Client: The target is an archaeal PadR-like family transcriptional regulator: MSQLPRELKKGLIELSILGILSRGRKYGLEIIKELDSLSNGFLKIKEGTLYPALHRMEARGLIESEWEIVESGIPRKYYKLTDEGIKKYEEGKKIWKVMVESMNNILGENDE

The starting antibody Fv, numbered sequentially along each chain, is: VH: QVQLVESGGGLVKPGGSLRLSCAASGFTFSDQYMSWVRQAPGKGLEWVGRIKTKAKSYTTDYAAPVKGRFTFSRDDSKNTLYLQMSSLKTEDTALYYCTTMIVSYIGGFSYFIYWGQGTLVTVSS VL: DIQMTQSPSSLSASVGDRVTITCRASQSIDETLNWYQQKPGKAPKFLIYAADNLAGGVPSRFRGSGSGTDFTLTISSLQPEDFATYYCQQLFDVPFTFGQGTKVEIK

Computed backbone of the complex, before any changes:
């Protein structure tokens, strides 16, 4: 991930966060861990990247946050998709499918 | 209106025992987790531990330096938190505070952490 | 255990100065950080919760910011009553550790 070009990283981070949150609400550390785990380290990001992205996505109405006191008496800030966030995710998935097929054809990477 | 008043501090020799109390008022004590925080003279704040409510079976968490030597308990009918200290060491010398977190959802999520005035425990030969 | 490191350990400042105190966590604590003010001989006073929310009654010259591992307390124009020791505390996971404190003294 540290070697991923900045321009490609920016385009992947928002859709990746939408994908993680499509599976249920998460707090920030869970998002970091799941990005790392699901990408086998490729999309390992730091807090300095995650939180600005979350704040921008919340300001754009794609996600919303909620504080909750969890069982251990600990305040947690959970993020979840809004209706607009779900729509954006579904649109992003469709575009991604087209992009993968197109790039596989161009790069000669069929059947992957 | 929330008030926490600690008592039971004093001078004790190493290896000795002491029981601290914290009298609570101005909130529903039985609904709140309760904590102890200590401060050695001239030093910083150190979290000691926390006891949960009856609904959570009064389970406790302790900081490593006190685990096995300190025992938290509470009497919800008397609105009182207790700290039983045993096998006391000179490094346990500190001002002991009781604290609680009170959460509000009225007007949006917020919380406030209340502190007592502290009770001094001195462990010295 | 989550270690909380404050910087600086002490500072000298004049009334009217802008003061910045940092708190760094050894792992992400999301935004689950409190700030406290303590004057000599007094119990700590609750100052800021959840990284950037002022507790009731706290003057607006105090501001908290940060997320993840790096947090900041800023006093925009230091007043005589602000000379004190400041502590951060994480509430992300037990044990709920404090920073070592930052003493703000009169220059």
């Amino acid at each position: 991930m540290s070697q991923l070009p900045r321009e490609l990283k920016k385009g992947l981070i928002e859709l990746s966060i939408l994908g993680i949150l499509s599976r249920g609400r998460k707090y920030g550390l869970e998002i970091i861990k799941e990005l790392d785990s699901l990408s086998n380290g490729f999309l390992k990001i730091k807090e300095g990247t995650l939180y600005p992205a979350l704040h921008r996505m919340e300001a754009r109405g794609l996600i919303e946050s909620e504080w909750e006191i969890v069982e251990s008496g600990i305040p947690r800030k959970y993020y979840k998709l809004t209706d607009e966030g779900i729509k954006k995710y579904e649109e992003g998935k469709k575009i991604w499918k087209v992009m993968v097929e197109s790039m596989n054809n161009i790069l000669g990477e069929n059947d992957e | 209106q929330v008030q926490l008043v600690e008592s039971g501090g004093g001078l004790v020799k190493p290896g000795g025992s002491l029981r601290l109390s914290c009298a609570a008022s101005g909130f529903t004590f039985s609904d709140q987790y309760m904590s102890w925080v200590r401060q050695a003279p001239g030093k910083g704040l150190e979290w000691v531990g926390r006891i949960k409510t009856k609904a959570k079976s009064y389970t406790t968490d302790y900081a490593a330096p006190v685990k096995g030597r300190f025992t938290f308990s509470r009497d919800d009918s008397k609105n009182t938190l207790y700290l039983q200290m045993s096998s006391l060491k000179t490094e346990d010398t500190a001002l002991y505070y009781c604290t609680t977190m009170i959460v509000s959802y009225i007007g949006g999520f917020s919380y406030f952490i209340y502190w007592g005035q502290g009770t001094l425990v001195t462990v010295s030969s | 255990d989550i270690q909380m490191t404050q910087s600086p350990s002490s500072l000298s400042a004049s009334v009217g100065d802008r003061v910045t105190i940092t708190c760094r966590a050894s792992q992400s604590i999301d935004e689950t950080l409190n700030w406290y003010q303590q004057k000599p001989g007094k119990a700590p006073k609750f100052l800021i919760y959840a990284a950037d929310n002022l507790a009731g009654g706290v003057p607006s010259r105090f501001r908290g910011s940060g997320s993840g591992t790096d947090f900041t307390l800023t006093i925009s124009s230091l007043q005589p009553e602000d000379f004190a020791t400041y502590y951060c505390q994480q509430l992300f996971d037990v044990p709920f550790t404090f920073g070592q404190g930052t003493k703000v003294e009169i220059k």

Consultant: Every structure and outcome here is a computed prediction, with no binding measurements behind it.

Client: Should I prioritize heavy V103W with light E31I/L91Y? Heavy Val103 touches target Ile69, and light Leu91 target Pro75. Light Glu31 hydrogen-bonds to the target's His55, salt-bridges Lys77 and touches Trp67.

Consultant: Yes, predicted binding rises, making this the running best. Heavy Trp103 and light Tyr91 keep the same partners, while light Ile31 trades its polar bonds for packing against target Tyr51 and Lys77. Heavy Met101 and Tyr105 also gain contacts. Broader nonpolar contact may help, though no substitution earns individual credit.

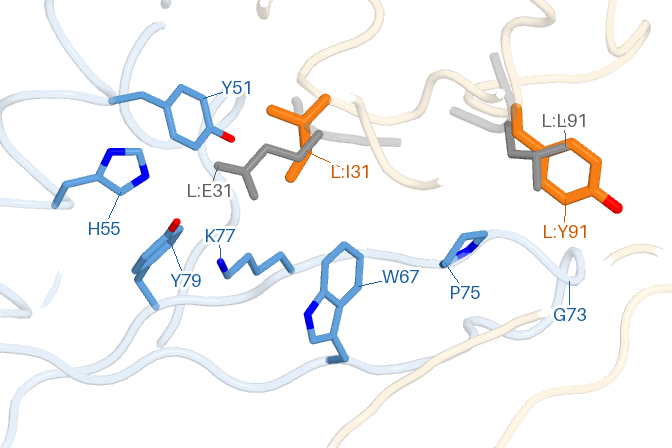
Light E31I/L91Y near target Tyr51, Pro75 and Lys77, with old side chains gray, new ones orange and target residues blue. Each close-up shows one of several predicted models, with close polar atoms joined by dashes; the text goes by what most predictions agree on, which may be fewer bonds.

Client: Heavy Tyr105 hydrogen-bonds to the backbone of target Trp67. Does Y105R leave affinity intact?

Consultant: Yes, predicted affinity is about the same, and the running best stays. Arginine makes the same bond, suggesting that either hydrogen-bond donor serves.

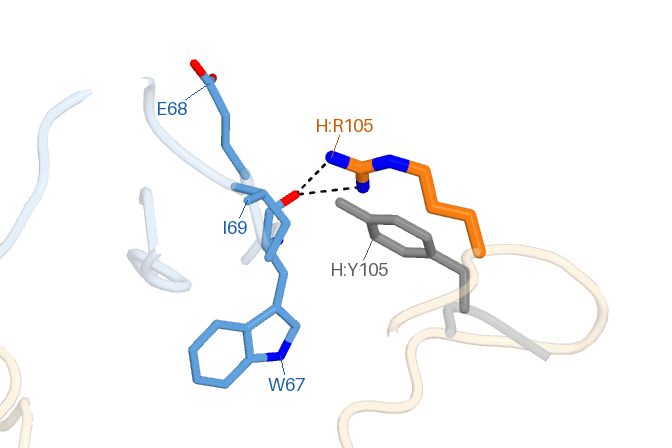
Heavy Y105R beside target Trp67, Glu68 and Ile69.

Client: Heavy Arg50 hydrogen-bonds to the backbone of target Ser72. Is R50N harmful or helpful?

Consultant: Very harmful, by prediction. No reliable bound structure emerges. Asparagine is probably too short to reach that target loop.

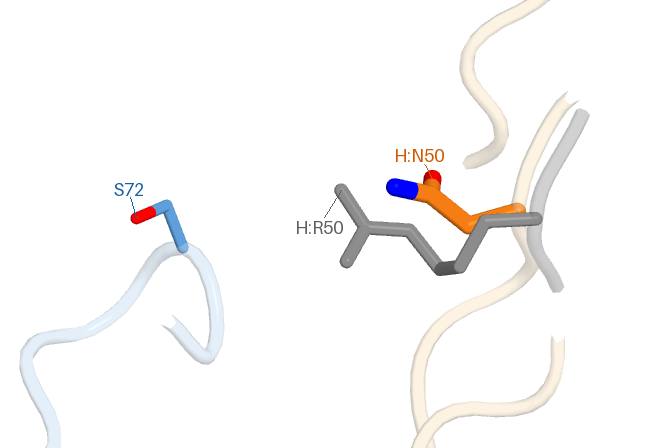
Heavy R50N near target Ser72.

Client: Does heavy Y33Q/F109Y outperform the running best? Tyr33 bonds to the target's Glu71 backbone and lies against Ser72 and Gly73; Phe109 contacts target Trp67 and Ile69.

Consultant: No, it is predicted to underperform badly. Heavy Gln33 bonds to target Gly73's backbone instead, heavy Tyr109 only grazes target Trp67, and heavy Lys52 loses its salt bridge to target Glu71. Lost ring packing at either position could be responsible.

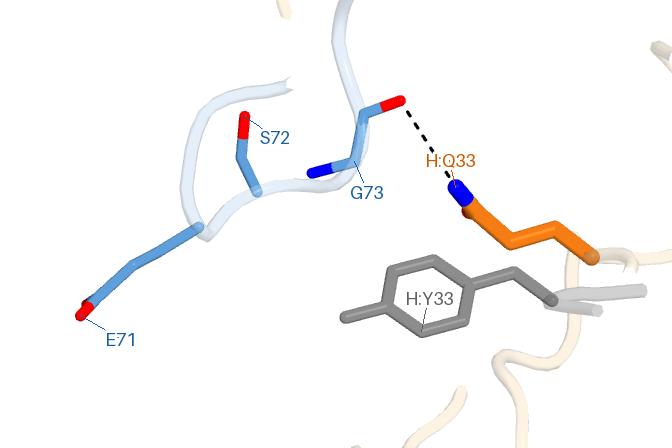
Heavy Y33Q beside target Glu71, Ser72 and Gly73.

Client: Should I prioritize heavy F109L with light A50L? Both original residues touch target Trp67, and the phenylalanine also meets Ile69.

Consultant: No, modelled binding falls sharply. The leucines keep those contacts, and the light one adds target Pro75. However, heavy Tyr105 shifts its backbone bond from target Trp67 to Ile69, and light Asp30 loses its bond to target Leu29. Altered shapes may shift the whole fit.

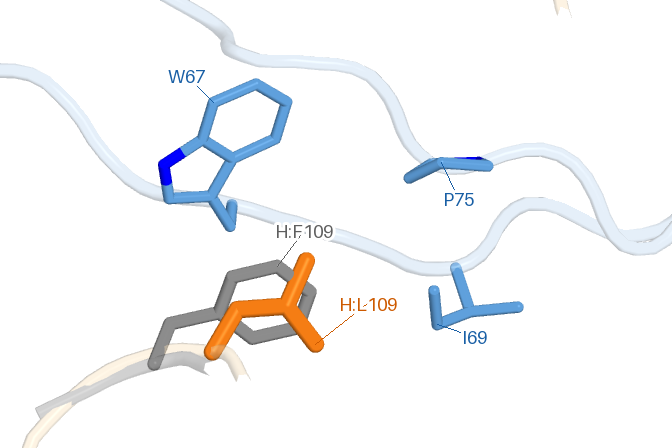
Heavy F109L against target Trp67, Ile69 and Pro75.

Client: Does heavy R50V/W103V with light D30V leave affinity intact? Heavy Arg50 holds target Ser72, and heavy Trp103 touches target Ile69. Light Asp30 bonds to the target's Tyr51 and Leu29 backbone, near the like-charged Glu47.

Consultant: No, predicted affinity drops steeply, and the binding arrangement becomes uncertain. Valine side chains cannot make those hydrogen bonds; losing the arginine might alone suffice.

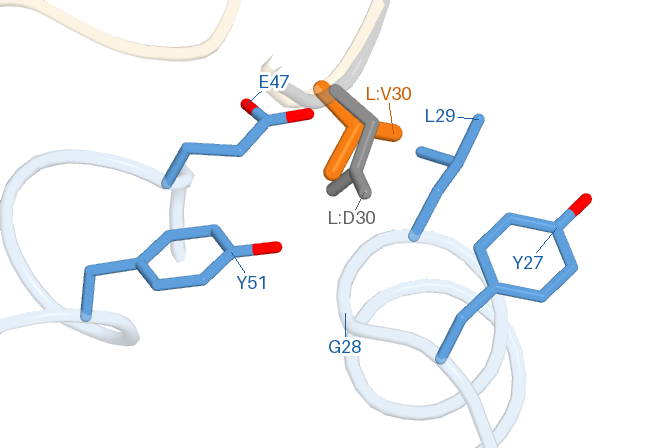
Light D30V, overlaid on the earlier design's pose, near target Leu29, Glu47 and Tyr51.

Client: Heavy Tyr111 rests on target Pro75; light Ser28 touches target Leu29 and bonds to Glu47. Is heavy Y111F with light S28A harmful or helpful?

Consultant: Harmful, the predictions suggest. Heavy Phe111 keeps target Pro75 and adds Ile69, which heavy Met101 releases. Light Ala28 cannot bond to target Glu47, plausibly part of the cost.

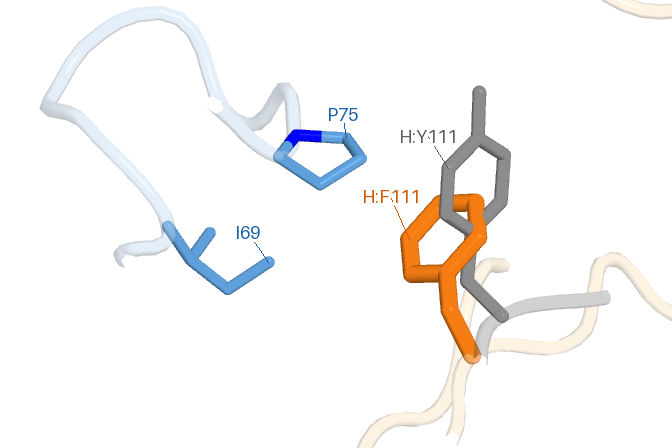
Heavy Y111F beside target Ile69 and Pro75.

Client: Does heavy R50H with light S28L/Y91F outperform the running best? The originals contact the target's Ser72, Leu29 and Glu47, and Pro75, respectively.

Consultant: No, its computed binding is much weaker. Light Phe91 sits against target Ile74 and Pro75, but heavy His50 scarcely reaches target Ser72, and light Leu28 retains only target Leu29. The two missing hydrogen bonds are likely contributors.

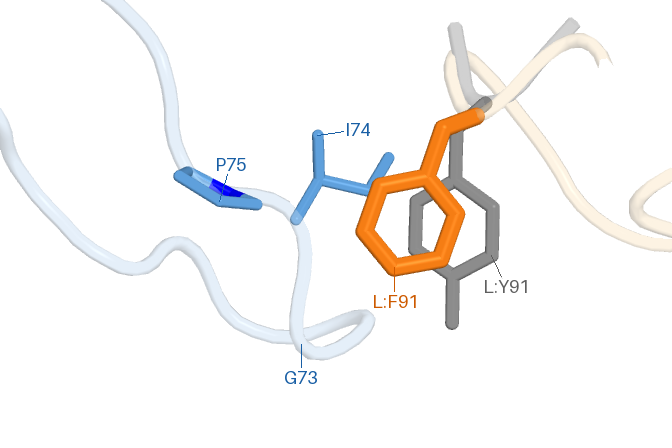
Light Y91F beside target Gly73, Ile74 and Pro75.

Client: Should I prioritize heavy F109Y with light S28D/D30P? The phenylalanine touches target Trp67 and Ile69, the serine bonds to target Glu47, and the aspartate to target Leu29 and Tyr51.

Consultant: No, expected binding plunges, with no dependable placement on the target. Light Asp28 might repel target Glu47, and proline might distort the binder loop, but the causes remain entangled.

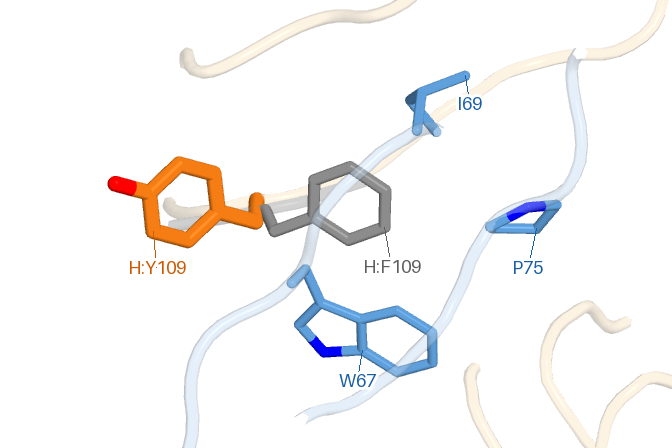
Heavy F109Y, overlaid on the earlier design's pose, near target Trp67, Ile69 and Pro75.

Client: Light Thr32 only brushes target Pro75. Does T32E leave affinity intact?

Consultant: Predicted affinity actually increases, and this becomes the running best. Light Glu32 forms a salt bridge with target Arg76, while light Asp30 gains packing against target Gly28 and Tyr51. The longer, acidic side chain apparently reaches a charge that threonine leaves unused.

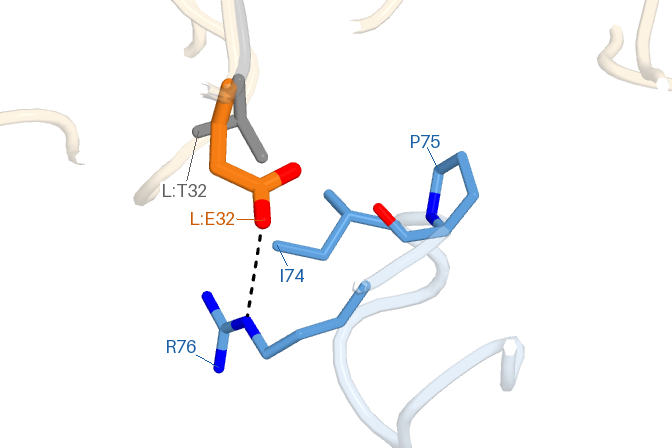
Light T32E near target Pro75 and Arg76.

Client: Is heavy Y105F with light I31L/E32D harmful or helpful? The tyrosine bonds to target Trp67, the isoleucine touches target Tyr51 and Lys77, and the glutamate pairs with target Arg76.

Consultant: Strongly harmful, as modelled. Light Asp32 keeps the salt bridge, but heavy Phe105 lacks the bonding hydroxyl and light Leu31 loses target Lys77. Those losses may matter more than the shortened acid.

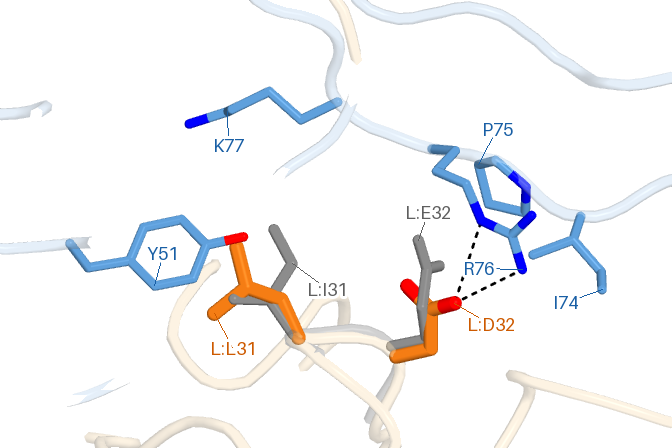
Light I31L/E32D near target Tyr51, Arg76 and Lys77.

Client: Does heavy F109R with light S28P/I31A outperform the running best? The phenylalanine now contacts target Trp67, Ile69 and Pro75; the serine bonds to target Glu47; the isoleucine meets target Tyr51 and Lys77.

Consultant: No, it is predicted to fall far short, without a trustworthy complex. A charge on that hydrophobic patch could be costly, as could losing the serine's hydroxyl or the isoleucine's bulk.

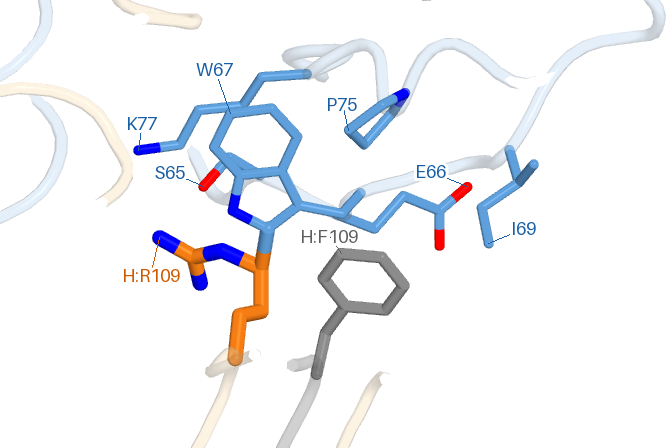
Heavy F109R near target Trp67, Ile69 and Pro75.

Client: Should I prioritize heavy Y111V/F112E? Tyr111 touches target Pro75, while Phe112 has no consistent target contact.

Consultant: Yes, predicted binding rises, so this is now the running best. Heavy Val111 still meets target Pro75, and heavy Glu112 finds no lasting partner. Light Tyr49 and Asn53 gain contact with target Trp67, but they also do so in the weaker heavy Y111F, light S28A variant, so contacts don't readily explain the gain.

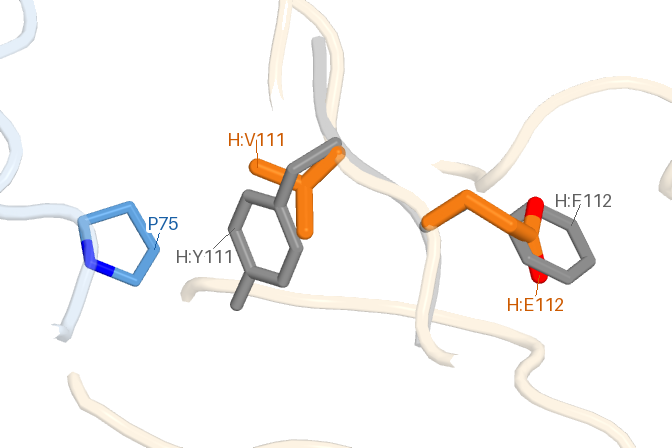
Heavy Y111V/F112E, shown with target Pro75.

Client: Does heavy Y33S with light Y49E leave affinity intact? The heavy tyrosine holds the target's Glu71–Gly73 loop, and the light one touches target Trp67.

Consultant: No, computed affinity drops greatly. Heavy Ser33 makes no stable contact, probably being too small to cover the loop. Light Glu49 still touches target Trp67, but light Asn53 lets go.

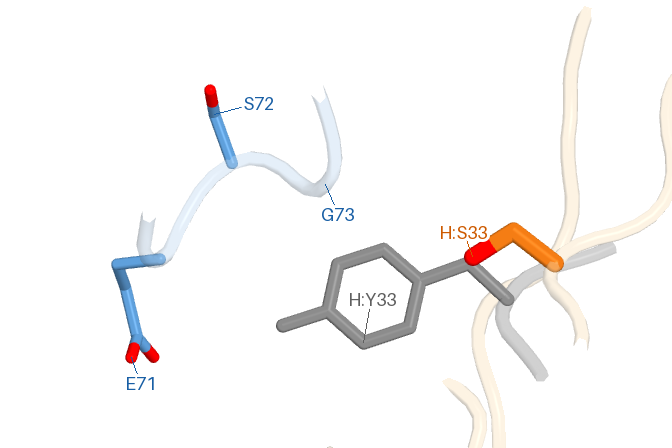
Heavy Y33S near target Glu71, Ser72 and Gly73.

Client: Is light D30I/Y49I harmful or helpful? Asp30 bonds to target Tyr51 and touches Gly28 and Leu29, near Glu47; Tyr49 contacts target Trp67.

Consultant: Decidedly harmful, in the predictions. Light Ile30 contacts target Tyr27, Leu29, Glu47 and Tyr51 but loses the hydrogen bond, and light Ile49 moves from target Trp67 to Pro75. Removing the like-charge pairing seemingly cannot offset those changes.

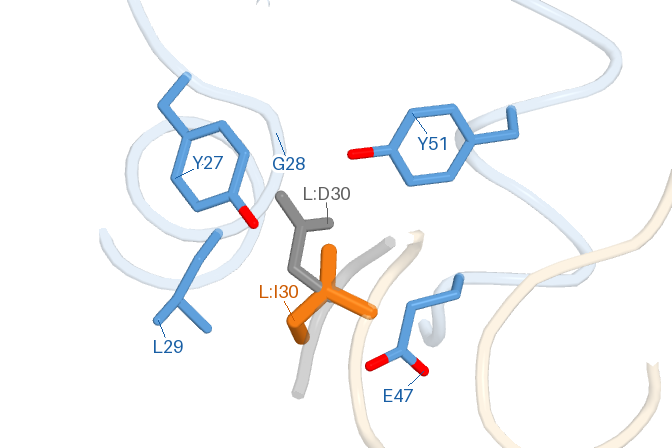
Light D30I among target Tyr27, Leu29, Glu47 and Tyr51.

Client: Which design is best overall?

Consultant: The one carrying heavy V103W/Y111V/F112E and light E31I/T32E/L91Y, predicted to bind far better than the start: VH: QVQLVESGGGLVKPGGSLRLSCAASGFTFSDQYMSWVRQAPGKGLEWVGRIKTKAKSYTTDYAAPVKGRFTFSRDDSKNTLYLQMSSLKTEDTALYYCTTMIWSYIGGFSVEIYWGQGTLVTVSS VL: DIQMTQSPSSLSASVGDRVTITCRASQSIDIELNWYQQKPGKAPKFLIYAADNLAGGVPSRFRGSGSGTDFTLTISSLQPEDFATYYCQQYFDVPFTFGQGTKVEIK

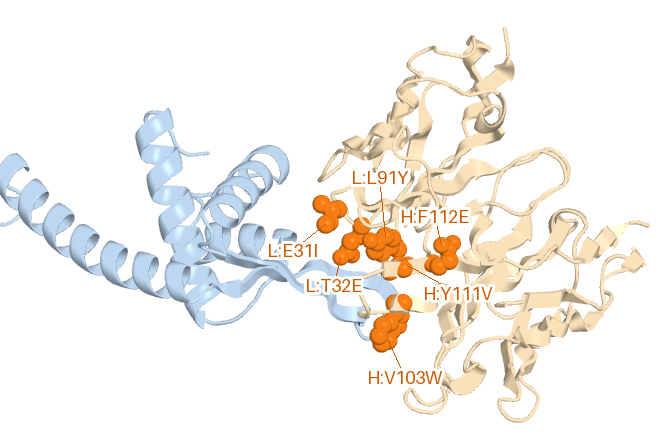
The final complex, with the target pale blue, the binder pale orange and side chains differing from the start as orange spheres.

Client: What does this target want from a binder?

Consultant: The predictions favor nonpolar cover for the target's Trp67, Ile69 and Pro75, from heavy Met101, Trp103, Phe109 and Val111 and light Tyr49 and Tyr91. For the target's Glu71–Gly73 loop, they favor heavy Arg50's long reach and heavy Tyr33's ring and hydroxyl.

They also favor glutamate at light 32 facing target Arg76, isoleucine at light 31 against target Tyr51 and Lys77, and hydrogen bonds from light Ser28 to target Glu47, light Asp30 to target Tyr51, and heavy 105, tyrosine or arginine, to target Trp67's backbone.

They argue against shortening heavy Arg50 and, less certainly because those substitutions come in combination, against replacing heavy Tyr33 or Phe109 or removing the hydrogen-bonding groups at heavy 105 and light 28 and 30.